User: What surface does this 64-residue minibinder cover on its target, a bacterial thioredoxin family protein?

Target sequence: MPKVQVEFINTCASCAEHEVNIKNAVEKYGDDVELKIYHAGKDVGYLKKYGMIFKGTMIINGRQKIDNLTKKNIEEAIDAAVRSNNS

Starting binder: SELADLEELKEVLRKGLRRMRKGGSETASPKMYRFYLREYRKTVRKIRKLKGDDDEEEEEEELD

Predicted structure:
Amino acid sequence: MPKVQVEFINTCASCAEHEVNIKNAVEKYGDDVELKIYHAGKDVGYLKKYGMIFKGTMIINGRQKIDNLTKKNIEEAIDAAVRSNNS
Amino acid sequence: SELADLEELKEVLRKGLRRMRKGGSETASPKMYRFYLREYRKTVRKIRKLKGDDDEEEEEEELD
Repeated sequence: MPKVQVEFINTCASCAEHEVNIKNAVEKYGDDVELKIYHAGKDVGYLKKYGMIFKGTMIINGRQKIDNLTKKNIEEAIDAAVRSNNS
Repeated sequence: SELADLEELKEVLRKGLRRMRKGGSETASPKMYRFYLREYRKTVRKIRKLKGDDDEEEEEEELD
């Protein structure tokens, strides 16, 4: 599976901006990136993999967790993962 | 196995819920606490069913 897997766990109202930034960031890579968004309070699909999550968290390839999200670090992390996958 | 996965999930939830109770509201909102508590209870029920202990009197583990 060569696609980059990006998951976002939306935990709060203020996470809406991060969700938008993540969606925009992955859009430019088309089919190279697969995005799954979880809404805590509704979805629990992340619990077995990642445990209890209390703040908006982006997870790349099931391993890299980023929870101090900014537009910049969202874009940089996704780009780095796509570039690494193309190696 | 499904049972081993559920036991692992139960432990993740139990530890997190105990931490939130001891730490107060500063670690999570009341809404998030109630959500995870509900999921803990669901997980306990699933484990009971898989073990054949479909008895809700004694094995209902409140967070303690």

Model: The modelled site is mostly loops, comprising the target's Thr11, Ala40 to Lys42, Val44, Tyr46 and Gly51 to Phe54, plus helical Leu47 and Lys48. All structures and binding effects here are computed predictions, not experimental findings.

User: Would arginine in place of Tyr36, in the binder's second helix, likely compromise its hold?

Model: The starting binder has no reliable placement, so Tyr36's contacts are unknown. Yes, the hold likely weakens. The mutant cannot be placed either, leaving the cause unclear. The starting design remains the parent, meaning the best so far.

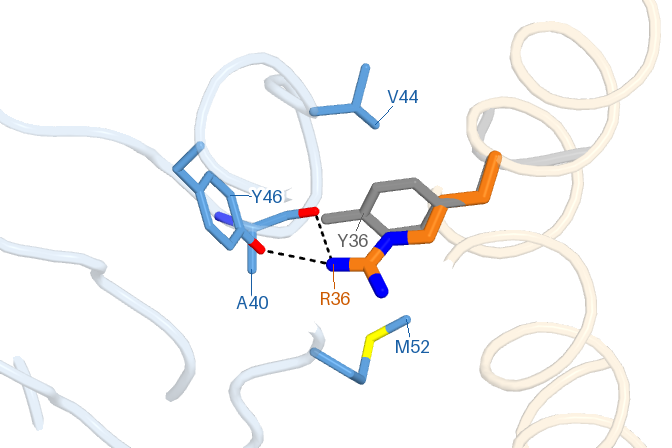
Arginine (orange) in place of Tyr36 (gray), with target Ala40, Val44, Tyr46 and Met52 (blue) and the old binder overlaid on the new pose. These views use one predicted model apiece and draw its polar contacts as dashes; the text counts only contacts that most of the models share.

User: Compare glutamate in place of Asp5, in the first helix, with the parent: which binds more tightly?

Model: Neither; the predictions look equivalent. Lengthening this acidic side chain leaves the placement unresolved.

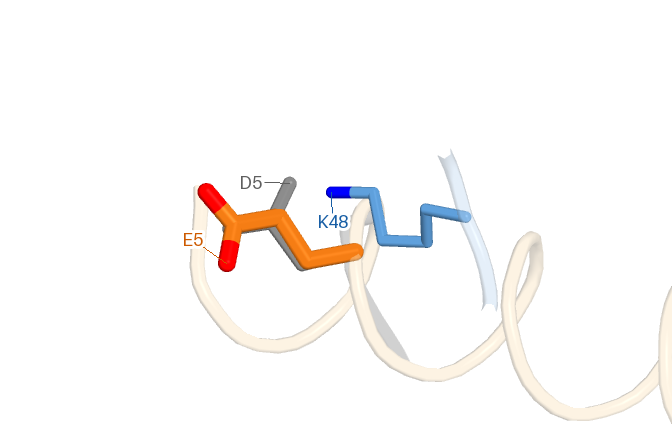
Glutamate in place of Asp5, overlaid, with target Lys48.

User: Tell me whether leucine in place of Met32, in the second helix, leaves binding better or worse.

Model: Neither; predicted binding is about equal. Exchanging these hydrophobic residues yields no dependable pose.

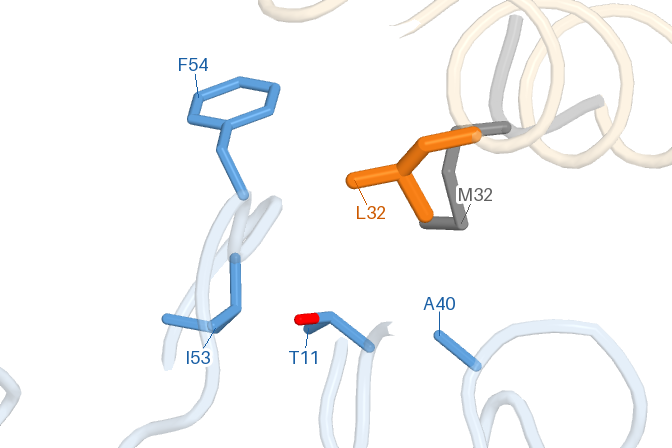
Leucine in place of Met32, with target Thr11, Ala40, Ile53 and Phe54.

User: Briefly: glutamine in place of second-helix Glu39, and binding?

Model: No predicted effect. The charge is gone, but the binder's position stays uncertain.

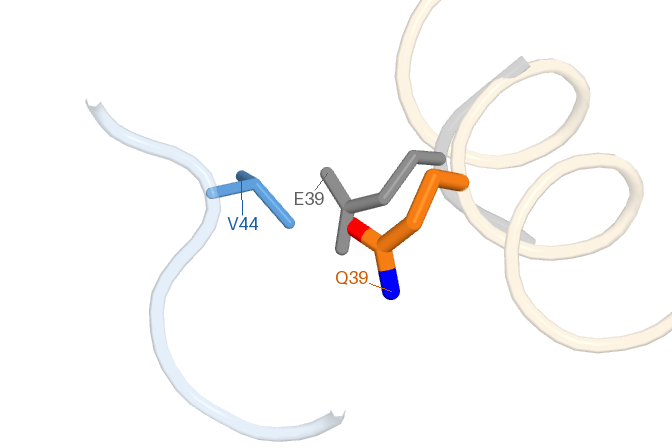
Glutamine in place of Glu39, with target Val44.

User: Can combining leucine in place of Met32, tryptophan in place of Tyr36 and tyrosine in place of Glu39 be regarded as beneficial?

Model: No, it is predicted to be inconsequential. A more aromatic second helix still finds no convincing fit.

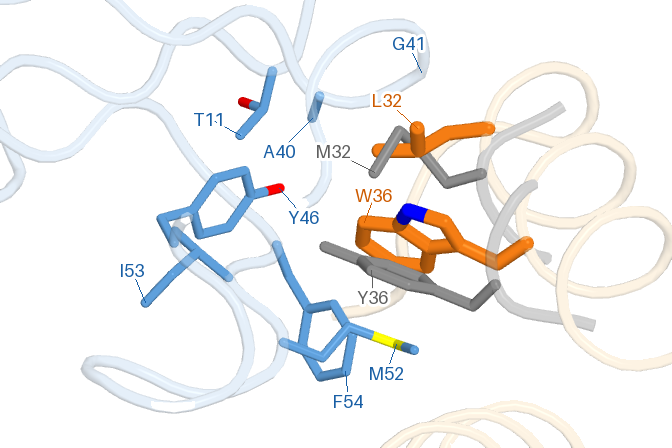
Tryptophan in place of Tyr36 and leucine in place of Met32, with target Thr11, Tyr46, Met52 and Phe54.

User: Would phenylalanine in place of Asp5, arginine in place of Leu9 and tryptophan in place of Tyr36 together compromise the hold?

Model: Yes, the predicted hold weakens, so the parent stays. With both helices changed and no trustworthy contacts, no single mutation can be blamed.

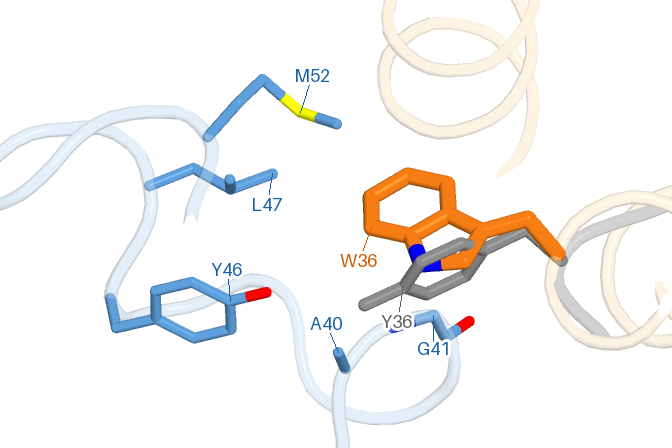
Tryptophan in place of Tyr36, overlaid, with target Ala40, Tyr46, Leu47 and Met52.

User: Which binds more tightly, the parent or the mutant with tyrosine in place of Asp5?

Model: They are computed to be about equivalent. An aromatic ring here does not settle the pose.

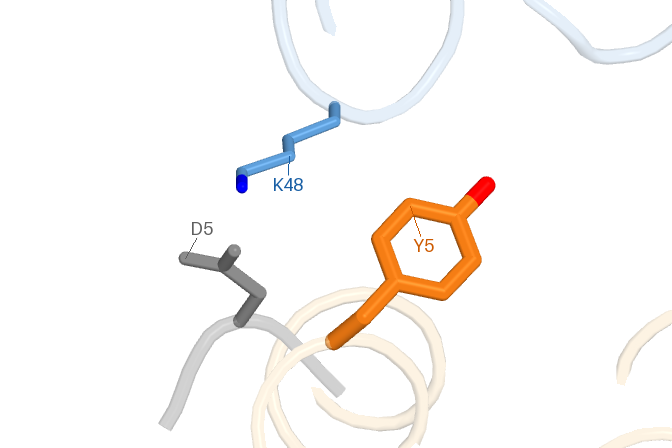
Tyrosine in place of Asp5, with target Lys48.

User: Tell me whether isoleucine in place of first-helix Leu9 makes binding better or worse.

Model: Better, by prediction, and this becomes the parent. The binder now has a credible pose, with Ile9 grazing target Leu47 and Lys48. Such light contact hardly explains the gain; isoleucine's branching near the backbone may alter how the helix sits.

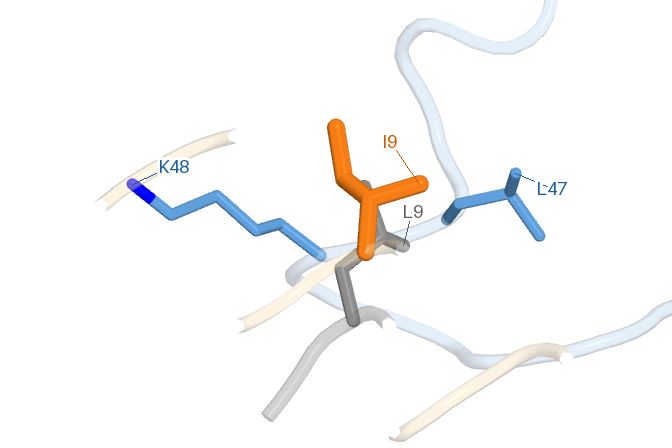
Isoleucine in place of Leu9, with target Leu47 and Lys48.

User: Briefly: serine in place of Glu39, which rests against target Val44?

Model: It improves predicted binding and is kept. Ser39 hydrogen-bonds to the backbone of target Gly41. Binder Ile9 and Met32 gain contact with target Val44 and Thr11 respectively, while binder Leu17 leaves target Met52. Glutamine made no difference, albeit in an earlier parent, so shortness may matter more than losing the charge.

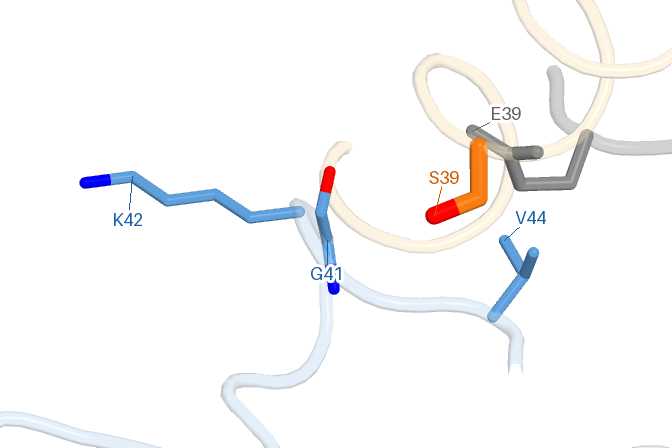
Serine in place of Glu39, with target Gly41, Lys42 and Val44.

User: First-helix Val12 lies against target Leu47. Can tyrosine in place of Val12 be considered beneficial?

Model: No, it is predicted to be severely detrimental and is dropped. The binder loses its defined placement, perhaps because the ring cannot fit where valine sits.

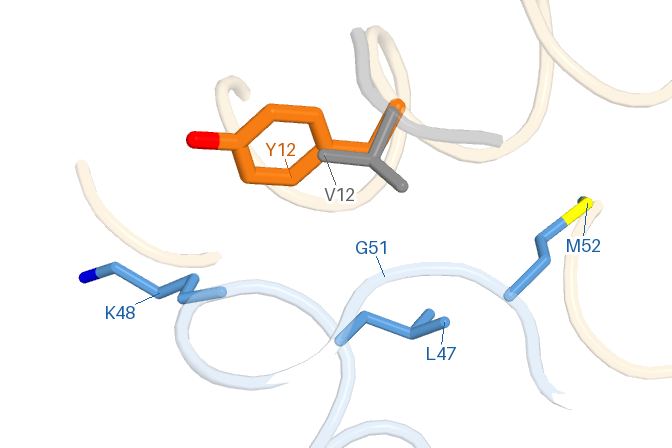
Tyrosine in place of Val12, with target Leu47, Lys48, Gly51 and Met52.

User: Second-helix Phe35 covers target Ala40 and Gly41. Would isoleucine in place of Phe35 compromise the hold?

Model: Unlikely; the hold is expected to tighten, making this the new parent. Ile35 retains only the Ala40 contact, so a smaller hydrophobic side chain may simply fit this loop more comfortably.

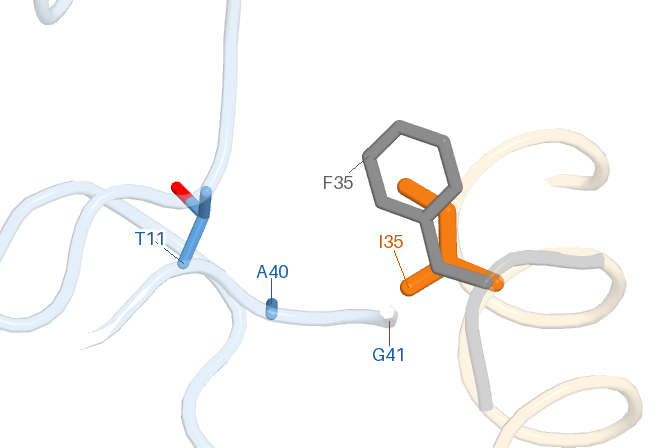
Isoleucine in place of Phe35, with target Thr11, Ala40 and Gly41.

User: Thr27, in the binder's loop, touches target Phe54. Compare glutamate in place of Thr27 with the parent: which binds more tightly?

Model: Neither, as modelled, so threonine stays. Glu27 also touches Phe54, suggesting that this contact tolerates different side chains.

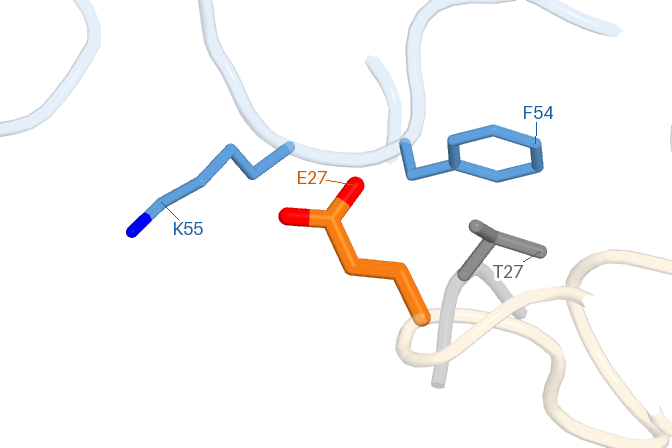
Glutamate in place of Thr27, with target Phe54 and Lys55.

User: Is binding better or worse with phenylalanine in place of Met20, glycine in place of Ala28 and arginine in place of Tyr36?

Model: First-helix Met20 and loop residue Ala28 both touch target Phe54. Tyr36 nestles against target Met52, Ile53 and Phe54, hydrogen-bonding to Tyr46 and the Ile53 backbone. Predicted binding is far worse, and the parent stands.

Phe20 and Gly28 make no lasting contact. Arg36 keeps the backbone bond and touches Met52 and Phe54, but loses the Tyr46 bond and Ile53 packing. Binder Met32 and Ile35 leave target Phe54 and Ala40 respectively, although binder Val12 gains target Leu47 and Met52, and binder Leu13 also reaches Met52. Poorer packing around Phe54 plausibly contributes, but the mutations' effects cannot be separated, even though Arg36 alone was unfavorable earlier.

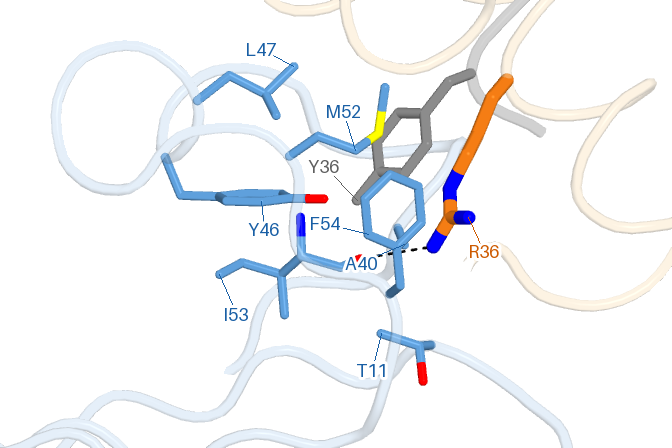
Arginine in place of Tyr36, with target Tyr46, Met52, Ile53 and Phe54.

User: Briefly: alanine in place of Glu8, arginine in place of Lys22 and tyrosine in place of Arg38?

Model: In the first helix, Glu8 leans on target Lys48 and Lys22 has no consistent partner; second-helix Arg38 skims target Gly41. The combination improves predicted binding and becomes the parent. Ala8 still meets Lys48, Arg22 remains unengaged, and Tyr38 settles against Gly41. A flat ring may suit glycine's exposed backbone, but no mutation can be credited alone.

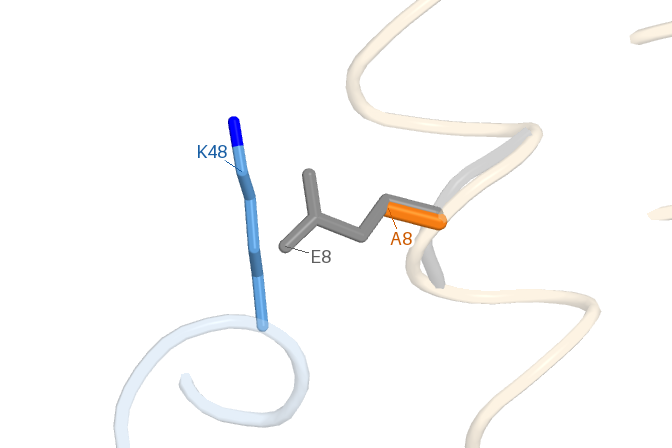
Alanine in place of Glu8, with target Lys48.

User: Thr27 now only brushes target Phe54. Is glutamate in place of Thr27 beneficial in this parent?

Model: No, it is again inconsequential in the predictions and is not kept. Glu27 touches Phe54 just as lightly.

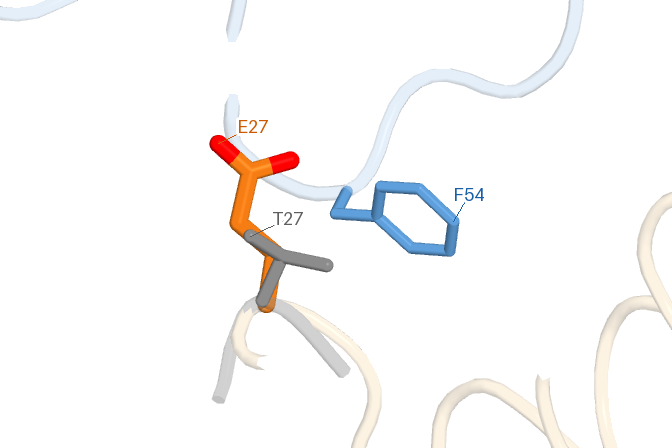
Glutamate in place of Thr27, with target Phe54.

User: Would isoleucine in place of Val12, which now sits against target Gly51, compromise the hold?

Model: Unlikely; the modelled hold stays about the same, and valine remains. Binder Ile12, Asp5 and Ile9 pack against target Lys48, while binder Leu17 loses a contact with target Met52 that the parent has regained. These shifts may cancel out.

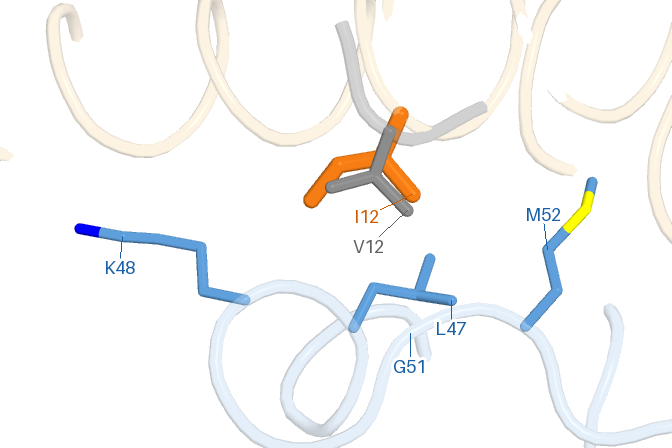
Isoleucine in place of Val12, with target Leu47, Lys48, Gly51 and Met52.

User: Second-helix Thr43 grazes target Val44. Which binds more tightly, the parent or the mutant with valine in place of Thr43?

Model: Neither is predicted to be tighter, so the parent stays. Val43 meets Val44 more fully, binder Ile9 and Thr27 pack against target Lys48 and Phe54 respectively, and binder Lys42 hydrogen-bonds to the target's Gly41 backbone. The contacts do not explain the lack of improvement.

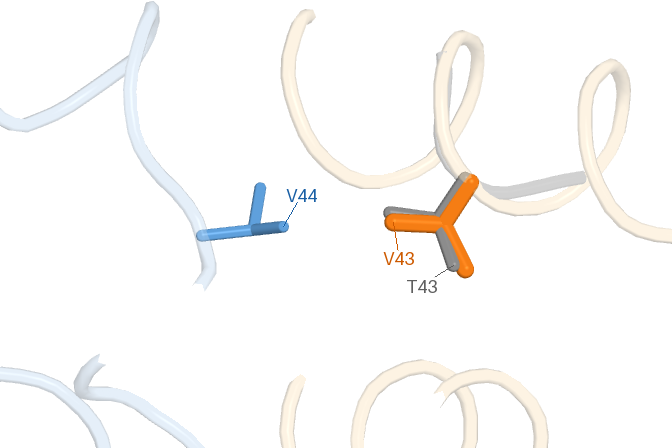
Valine in place of Thr43, with target Val44.

User: Tell me whether isoleucine in place of Leu13, tyrosine in place of Ile35 and glutamate in place of Thr43 leave binding better or worse.

Model: First-helix Leu13 contacts target Leu47, Ile35 contacts target Ala40, and Thr43 just reaches target Val44. Predicted binding is far worse, so the mutant is discarded. Ile13 keeps Leu47, Tyr35 shifts to target Gly41, and Glu43 still grazes Val44. Binder Ile9 trades Leu47 for target Lys48, while binder Val12 and Leu17 lose target Gly51 and Met52 respectively. A ring at position 35 may displace the binder, consistent with isoleucine outperforming phenylalanine, but the other mutations could also be responsible.

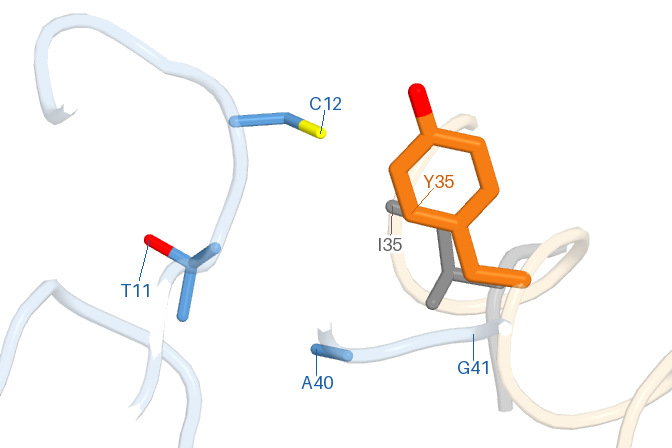
Tyrosine in place of Ile35, with target Thr11, Cys12, Ala40 and Gly41.

User: Which design is best overall?

Model: The one carrying Ala8, Ile9, Arg22, Ile35, Tyr38 and Ser39. It has a confidently modelled interface and is predicted to bind far better than the starting design.

Final sequence: SELADLEAIKEVLRKGLRRMRRGGSETASPKMYRIYLYSYRKTVRKIRKLKGDDDEEEEEEELD

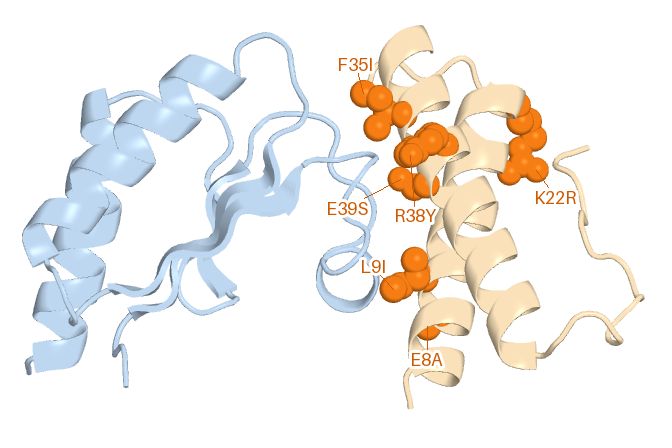
The final complex, with the target pale blue, the binder pale orange and side chains that differ from the start as orange spheres.

User: What does this target want from a binder?

Model: The predictions favor a hydrophobic first-helix face, with Ile9, Val12, Leu13, Leu17 and Met20 spanning target Val44, Leu47, Gly51, Met52 and Phe54. Binder Ala28 and Met32 also surround Phe54, and Tyr36 combines aromatic packing with hydrogen bonds to target Tyr46 and the Ile53 backbone. Along the target's Ala40 and Gly41, they favor an aliphatic residue at binder position 35 and a small hydrogen-bonding one at 39, possibly helped by Tyr38. Binder Asp5 forms a salt bridge with target Lys48, and binder Lys42 bonds to the backbone of target Lys42, though neither contact's value is established.

The predictions argue against large rings at binder positions 12 and 35, arginine at 36, and probably anything that uncovers target Phe54. Positions 27 and 43 tolerate the single mutations tried, and extra contacts alone do not ensure tighter predicted binding.